Side-chain replacements in a minibinder against a Chryseobacterium DUF6584 protein

The surface covered by the binder, on a DUF6584 family protein from Chryseobacterium, was made of several short helices and the loops between them, with an aromatic patch flanked by basic and acidic residues. The binder was a helical protein of 70 residues. All structures and binding effects described here were calculated, and none was measured.

Target sequence: MGTIFYRIEKDLKAGRKKKACDRLRNLINEFPDDLSLRDKLAQIYYDSGFKDEAGKFWILSEPQNFEMKEAIEMYRNSLSYSGNAILKDIVFRGDKTQLSEYAKNILKQLETDSFKKTKHIPDFKRKQREKGN

Starting binder sequence: NDDDDDDDLSRNKDIREKAFELYILAEEAKGRDPRKFRKYIRQLEKAAEDPKISRRAKYQIYAHIAELLQ

The two are predicted to dock like this:
Amino acid sequence: MGTIFYRIEKDLKAGRKKKACDRLRNLINEFPDDLSLRDKLAQIYYDSGFKDEAGKFWILSEPQNFEMKEAIEMYRNSLSYSGNAILKDIVFRGDKTQLSEYAKNILKQLETDSFKKTKHIPDFKRKQREKGN
Amino acid sequence: NDDDDDDDLSRNKDIREKAFELYILAEEAKGRDPRKFRKYIRQLEKAAEDPKISRRAKYQIYAHIAELLQ
């Protein structure tokens, strides 16, 4: 784990943003519940000027500044504030019980909106994960 | 079952992801490989003109192309 984060930082310092993003996407696939990985990927999108796409990766994170708030709003707007569309786009595959209360509330809001408008809540296959015991 | 709207949303998602990849590849090629730089710019233009792209994403891609061309 520590070696891969060092490689990500090395790639970023060398201007290899694509390689750094590919490494982060692989980590997110392996650890979908670790929102800090999404936060790092969002920052790369944001610094590259892709604010609404950064909002996609920040949407489950409690905003810490105006830039995050703006990016998340731009993202929501880009999908017409549709819970169904957002859920299908972010494709969260992690264990919701591992998420913060903020992230759980955001997912609940999106699911509620999706059901209200479409009578359907997208449900994606969860990564199989054994919890101790 | 499958809704036609799902295909449109999937296409826009694909275009947005491709545009980011093309942008950072163009950024890497700028000043280093003029042929690749021009190729990535043209592919960004093609992505911006896809009929399934949102208006905001289209505007953003053209703004990004303008920045790359400075």
């Amino acid at each position: 784990m520590g070696t891969i984060f060092y490689r990500i930082e090395k790639d970023l310092k060398a201007g290899r943003k694509k390689k750094a993003c590919d490494r982060l996407r692989n980590l997110i696939n392996e650890f979908p519940d670790d929102l800090s990985l999404r936060d790092k990927l969002a920052q790369i999108y944001y610094d590259s000027g892709f604010k609404d796409e950064a909002g996609k990766f920040w949407i489950l994170s409690e905003p810490q500044n105006f830039e995050m708030k703006e990016a998340i709003e731009m993202y929501r707007n880009s999908l017409s504030y549709s819970g169904n569309a957002i859920l299908k786009d972010i494709v969260f595959r992690g264990d919701k019980t591992q998420l913060s209360e903020y992230a759980k509330n955001i997912l609940k809001q999106l699911e509620t909106d999706s059901f209200k408008k479409t009578k359907h809540i997208p449900d994606f296959k969860r990564k199989q994960r054994e919890k101790g015991n | 079952n499958d809704d036609d709207d799902d295909d449109d949303l999937s296409r826009n998602k694909d275009i947005r992801e491709k545009a980011f990849e093309l942008y950072i590849l163009a950024e890497e090629a700028k000043g280093r490989d003029p042929r690749k730089f021009r190729k990535y710019i043209r592919q960004l233009e093609k992505a911006a003109e896809d009929p399934k792209i949102s208006r905001r994403a289209k505007y953003q891609i053209y703004a990004h192309i303008a920045e790359l061309l400075q």

In the starting model, the binder's first helix laid F20 and Y23 against the patch around target F50. Binder I24, L25 and E27 faced target K17 and K18, while binder R16 paired with target D52 and E53. The third helix contributed Q60 and H64. Each step made one or more replacements in the parent sequence, meaning the best design up to that point, and was judged against it.

1. H64->Y replaced a histidine in the binder's third helix that rested against the target loop at G49 and F50. Predicted affinity decreased sharply, and the parent was kept. The variant could not be placed reliably on the target, so its contacts were unknown. The longer tyrosine may have lacked room so close to the loop.

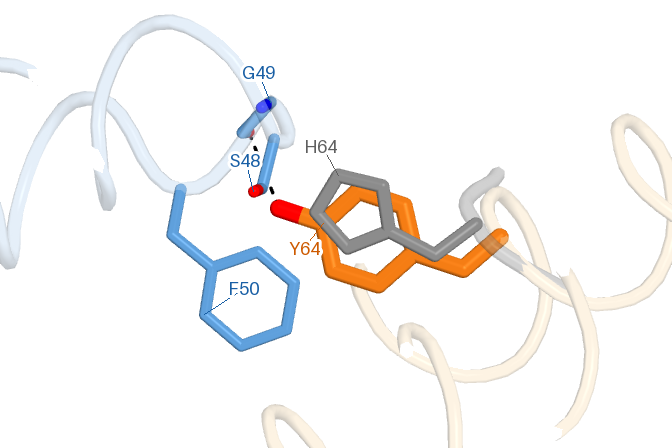
H64->Y near target S48, G49 and F50, with the old side chain in gray, the new one in orange and target residues in blue. In every panel, a dashed line is a polar contact in that particular model; the text follows the consensus of the predictions, so the two can differ.

2. I24->V shortened a first-helix side chain that lay along target K17 and K18. The calculation favored it, and it entered the parent sequence. Valine touched the same lysines, so the contacts did not explain the gain. Lysine offers a hydrocarbon stem for nonpolar packing, and the smaller branched residue perhaps fitted these stems more comfortably.

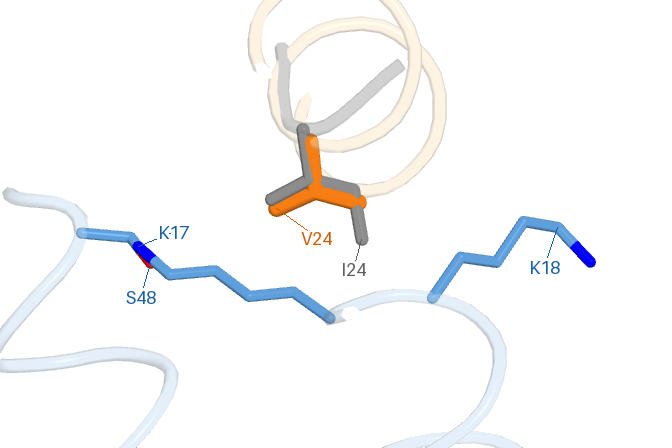
I24->V beside target K17, K18 and S48.

3. K13->A trimmed a first-helix lysine that leaned on target D89. Predicted affinity increased greatly, and the alanine was carried forward. It only grazed target L79 and D89, but elsewhere binder D6 gained a hydrogen bond to target S82 and binder R56 a salt bridge to target D52. Binder D14 also came near the like-charged target D89. The lysine had made no salt bridge despite its acidic neighbor, and removing its bulk probably let the binder settle better.

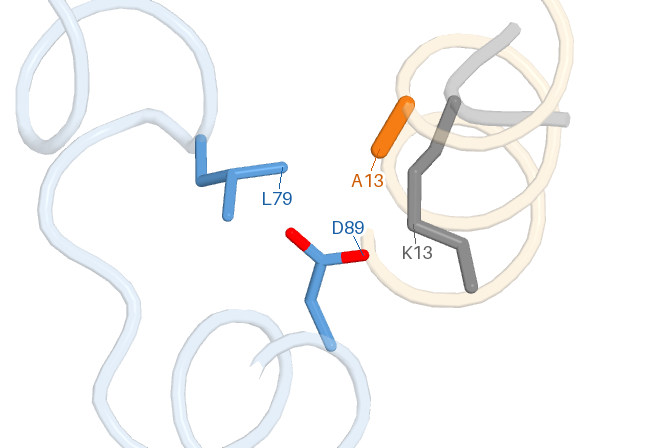
K13->A with target L79 and D89.

4. L9->D + F20->W + A47->I + Q60->N came next. Binder L9 had touched target L79, S80 and A85, and F20 had sat against target C21, Y45 and F50. Q60 brushed target D52 and M74, while A47 had no lasting contact. The set was predicted to destabilize the complex severely and was dropped. Tryptophan kept the phenylalanine's partners and added target K18, but D9, I47 and N60 made no stable contact, and binder D6 lost its hydrogen bonds to target S82 and N84. Loss of the leucine's packing was one plausible cause, though no single replacement could be blamed.

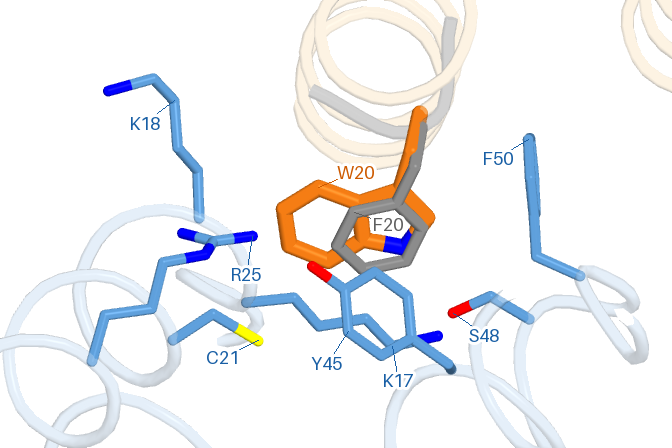
F20->W among target K18, C21, Y45 and F50.

5. Q60->M, on its own, exchanged the third-helix glutamine that skimmed target D52 and M74 for a nonpolar residue of similar length. It was predicted to be harmless but no real help, so the parent stood. Methionine reached target F50, binder F20 picked up target S48, and binder H64 formed a hydrogen bond to the S48 backbone. These additions may have been offset by costs that the contacts did not reveal.

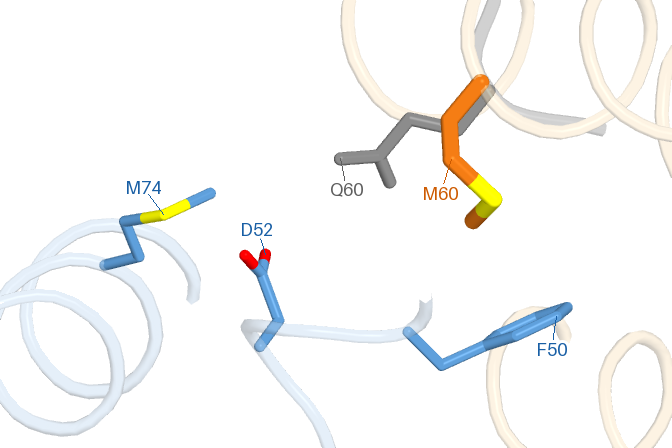
Q60->M near target F50, D52 and M74.

6. D6->E + R11->Y + A57->L + Q60->M combined that methionine with three other replacements. Binder D6 had hydrogen-bonded to target S82 and N84 and lain against N84 and A85, whereas R11 and A57 had no persistent partners on the target. The combination was predicted to stabilize the complex, and all four entered the parent sequence. E6 kept the hydrogen bonds and the A85 contact, M60 again met target F50, and Y11 and L57 formed no lasting target contacts. Binder F20, Y23 and H64 engaged target S48, L9 left target A85, and D14 no longer sat close to target D89. Relief of that repulsion may have helped. Since methionine alone had been neutral, the gain could be credited only to the set.

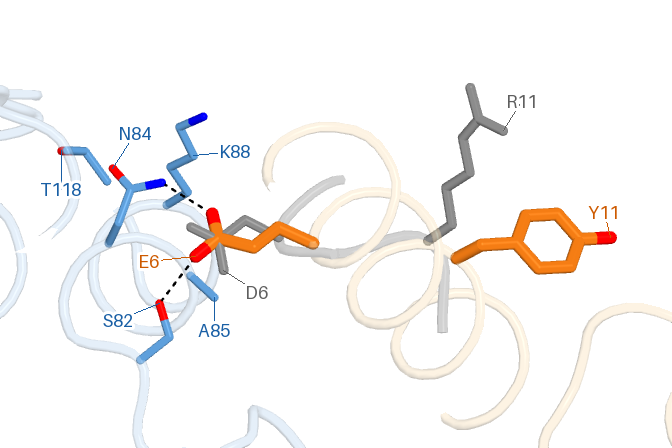
D6->E and R11->Y with target S82, N84, A85, K88 and T118.

7. E28->K reversed the charge of a first-helix glutamate lying against the target's R16. It was predicted to be very harmful and was discarded. No trustworthy binding mode emerged. Although the glutamate had not formed a salt bridge, a lysine here would face a run of basic target residues, R16, K17 and K18, making repulsion a reasonable inference.

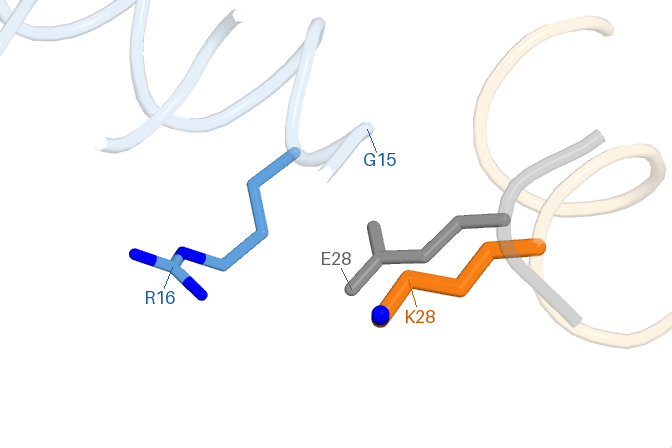
E28->K beside target G15 and R16.

8. V24->Y put an aromatic ring where the binder's valine met target K17 and K18. The calculation strongly disfavored it, and valine stayed. Tyrosine kept both lysines, reached target Y45, S48 and F50, and hydrogen-bonded to S48. Among several shifts elsewhere, binder E17 lost its hydrogen bond and packing with target Y45. The ring seemed to make its wider contacts by crowding a site better suited to a compact side chain.

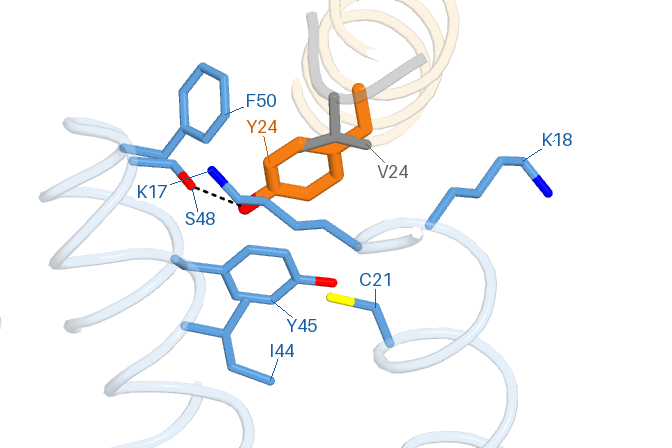
V24->Y among target K17, K18, Y45, S48 and F50.

9. L25->V shortened the neighboring binder leucine, which rested on target K18. Predicted affinity was essentially unchanged, and the parent kept its leucine. Valine still touched K18, suggesting that either nonpolar residue could cover this part of the lysine.

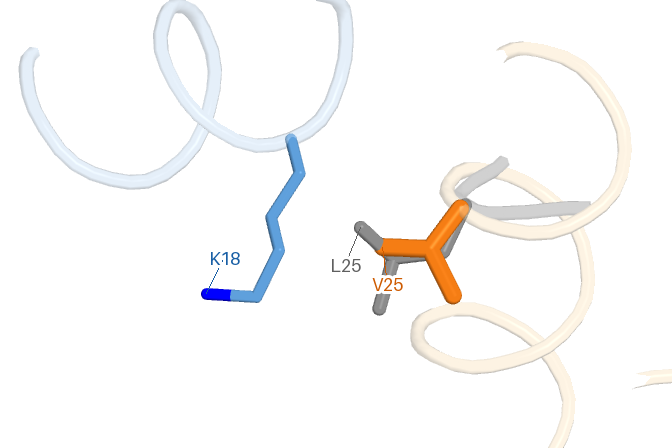
L25->V against target K18.

10. F20->H altered the binder ring seated among target C21, Y45, S48 and F50. A large decrease in predicted affinity followed, and the replacement was dropped. The model gave no dependable placement for the variant. Histidine is smaller and more polar than phenylalanine, so it probably filled this largely nonpolar site less well while costing more to remove from water.

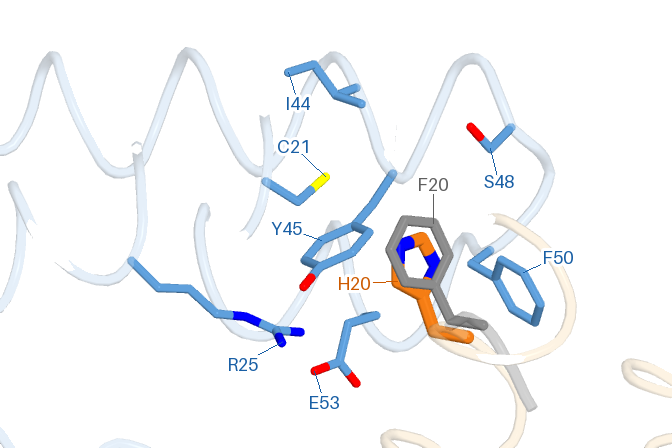
F20->H with target C21, Y45, S48 and F50.

11. A19->P + F20->E + L25->D + R56->G touched both of the binder's contacting helices. A19 had adjoined target F50, F20 had occupied the aromatic patch, L25 had covered target K18, and R56 had paired with target D52. Together they were predicted to be severely harmful and were not retained. The complex could not be modelled with confidence. Proline and glycine tend to weaken helices, and acids had replaced nonpolar contact residues, but these possible causes could not be separated.

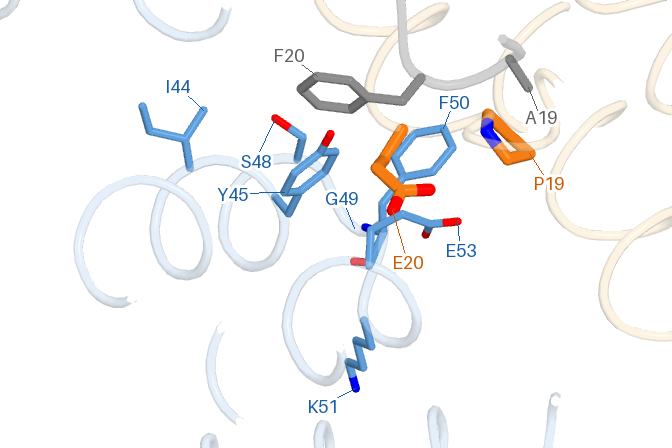
F20->E and A19->P, laid onto the earlier design's pose, near target Y45, S48, G49 and F50.

12. R56->S removed the third-helix arginine that formed a salt bridge with target D52. Predicted affinity decreased, so arginine remained. Serine made no sustained contact with the target. Being short and uncharged, it presumably could neither reach nor complement the aspartate.

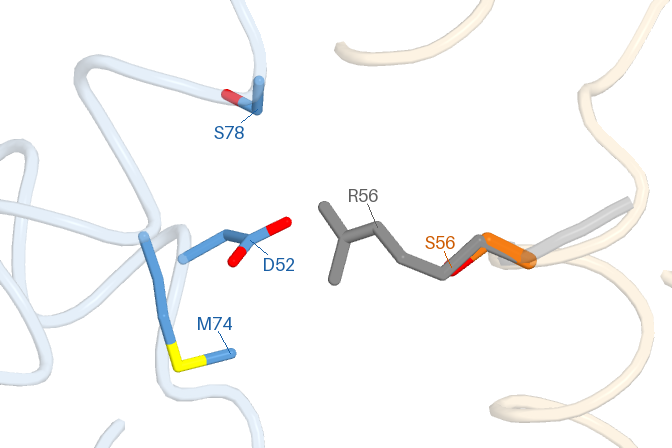
R56->S near target D52, M74 and S78.

13. H64->Y was tried again in the current parent, where the histidine hydrogen-bonded to the backbone of target S48 as well as touching G49 and F50. It was once more predicted to destabilize the complex greatly and was set aside. Again there was no reliable pose. The same result in both backgrounds suggested a local problem of size, perhaps now compounded by loss of the hydrogen bond.

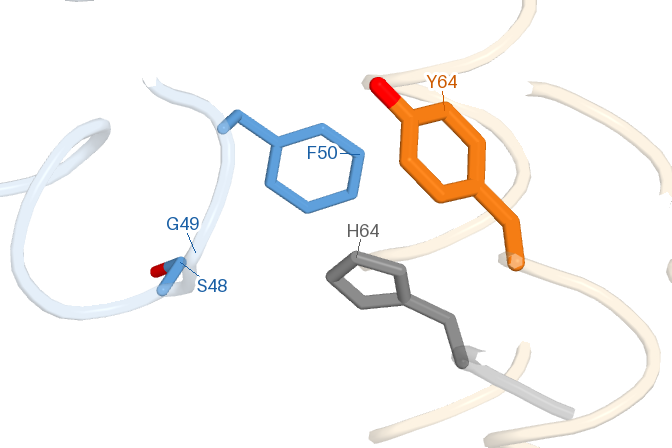
H64->Y at the target segment S48, G49 and F50.

14. R16->M replaced the binder arginine that lay along target D52 and E53 and formed salt bridges with both. The calculation disfavored the change, and the parent was retained. Methionine still touched both acids and added target F50, but the salt bridges were gone. Nonpolar packing apparently did not make up for the missing positive charge.

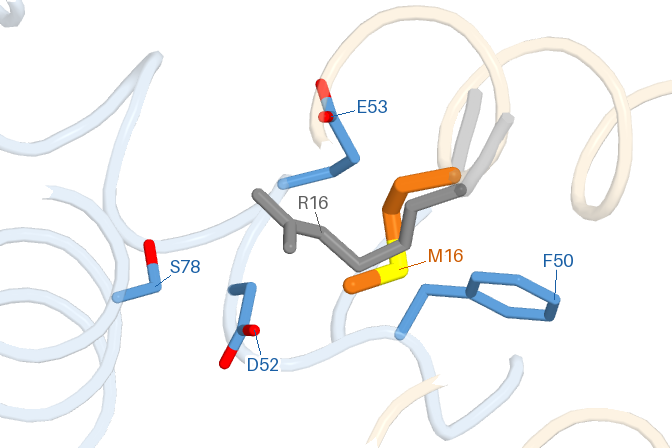
R16->M with target F50, D52 and E53.

15. V24->D placed an acid at the binder position that lay against target K17 and K18. Predicted affinity fell steeply, and valine was kept. No credible pose was found. Aspartate might seem a natural partner for lysines, but the preference for valine suggested that this position met their hydrocarbon stems, where a short carboxylate would lose water without reaching the charged tips.

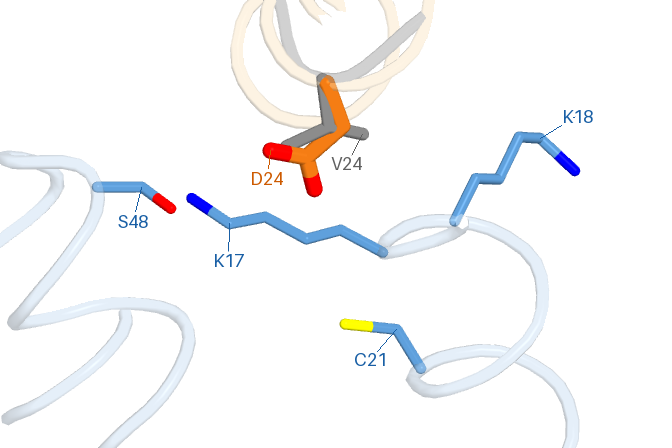
V24->D, laid onto the earlier design's pose, beside target K17, K18, C21 and S48.

16. E6->T + R16->H + L25->A + H64->N altered contacts spread across the interface. Binder E6 had hydrogen-bonded to target S82 and N84, and binder R16 had paired with target D52 and E53. L25 had touched target K18, and H64 the stretch from target S48 to F50. The set was strongly disfavored by the calculation and was discarded. Its position on the target was left uncertain. Every new side chain was smaller, so several contacts may have weakened at once.

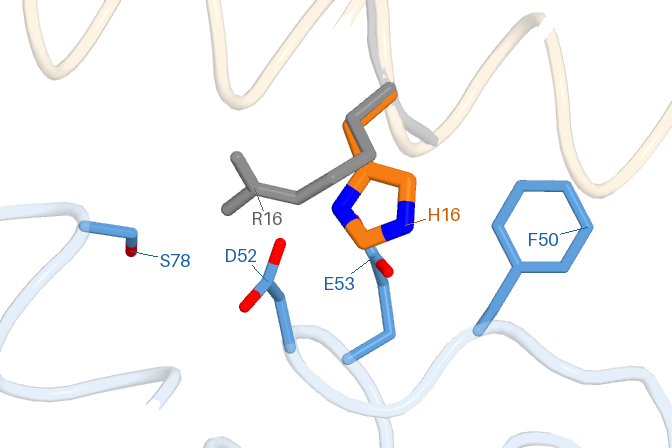
R16->H, laid onto the earlier design's pose, near target F50, D52 and E53.

17. A13->H + R16->P + F20->L + E28->S all fell in the binder's first helix. A13 had lightly touched target E53 and D89, binder R16 had bridged the acidic pair, F20 had filled the aromatic patch, and E28 had met the target's R16. The group was predicted to destabilize the complex greatly, leaving the parent in place. No convincing arrangement was obtained. Proline would remove the salt bridges and could distort the helix, but the individual effects, including that of leucine at position 20, remained unknown.

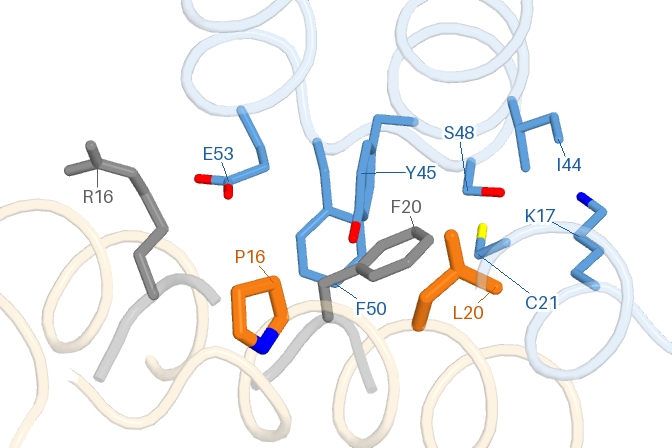
F20->L and R16->P with target C21, Y45, F50 and E53.

18. M60->S shortened the third-helix methionine that rested on target F50. This was predicted to be very harmful, and methionine stayed. Serine had no lasting target contact, and a new hydrogen bond from binder R16 to target S78 did not compensate. Because glutamine and methionine had performed alike earlier, side-chain length may have mattered here more than nonpolar character alone.

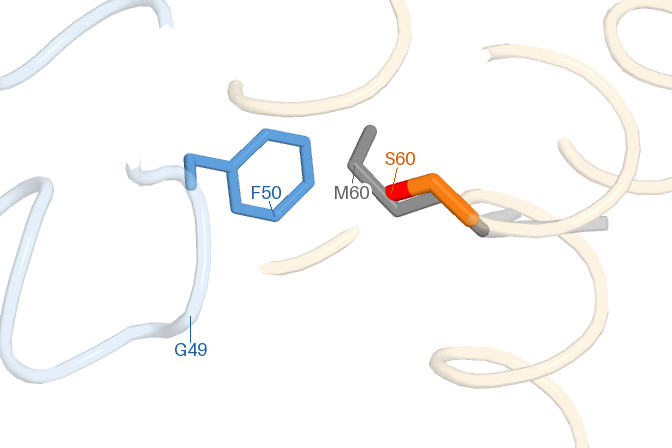
M60->S near target G49 and F50.

The best design overall was the one from step 6, carrying D6->E + R11->Y + K13->A + I24->V + A57->L + Q60->M. Its interface was modelled with confidence, and its predicted affinity was far higher than that of the starting binder.

Final binder sequence: NDDDDEDDLSYNADIREKAFELYVLAEEAKGRDPRKFRKYIRQLEKAAEDPKISRRLKYMIYAHIAELLQ

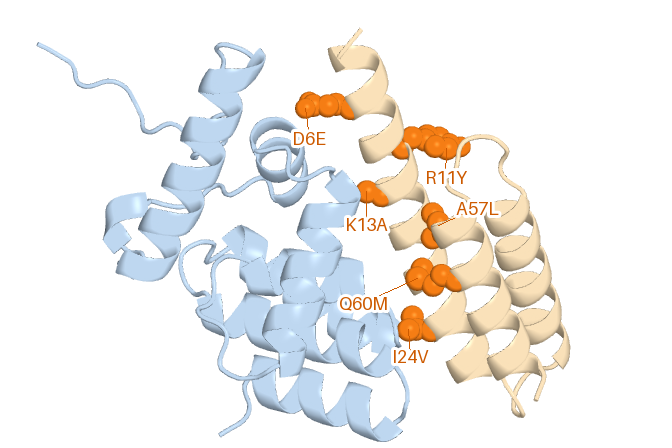
The whole final complex, with the target in pale blue, the binder in pale orange and side chains that differ from the start as orange spheres.

The predictions favored a binder that covered the patch around target Y45 and F50 with closely fitting side chains: phenylalanine at binder position 20, histidine at 64 and a long residue such as methionine at 60. Binder A19 and Y23 also lined this patch, though neither was tested alone. Against target K17 and K18, the calculation preferred compact, nonpolar valine at binder position 24 and accepted leucine or valine at 25. Near target D89, it preferred alanine to lysine at binder position 13.

Around that center, the predictions favored complementary charge, with arginines at binder positions 16 and 56 facing target D52 and E53, and glutamate over lysine at 28 beside the target's R16. The final model also paired binder E17 and E21 with target R25, E27 with target K17, and E6 with target S82 and N84, although their separate contributions were not established. The changes to avoid, by these calculations, were tyrosine at binder position 24 or 64, histidine at 20, aspartate at 24, serine at 60, and loss of either arginine. Additional contacts did not by themselves raise predicted affinity, and the largest gain came from making a side chain smaller.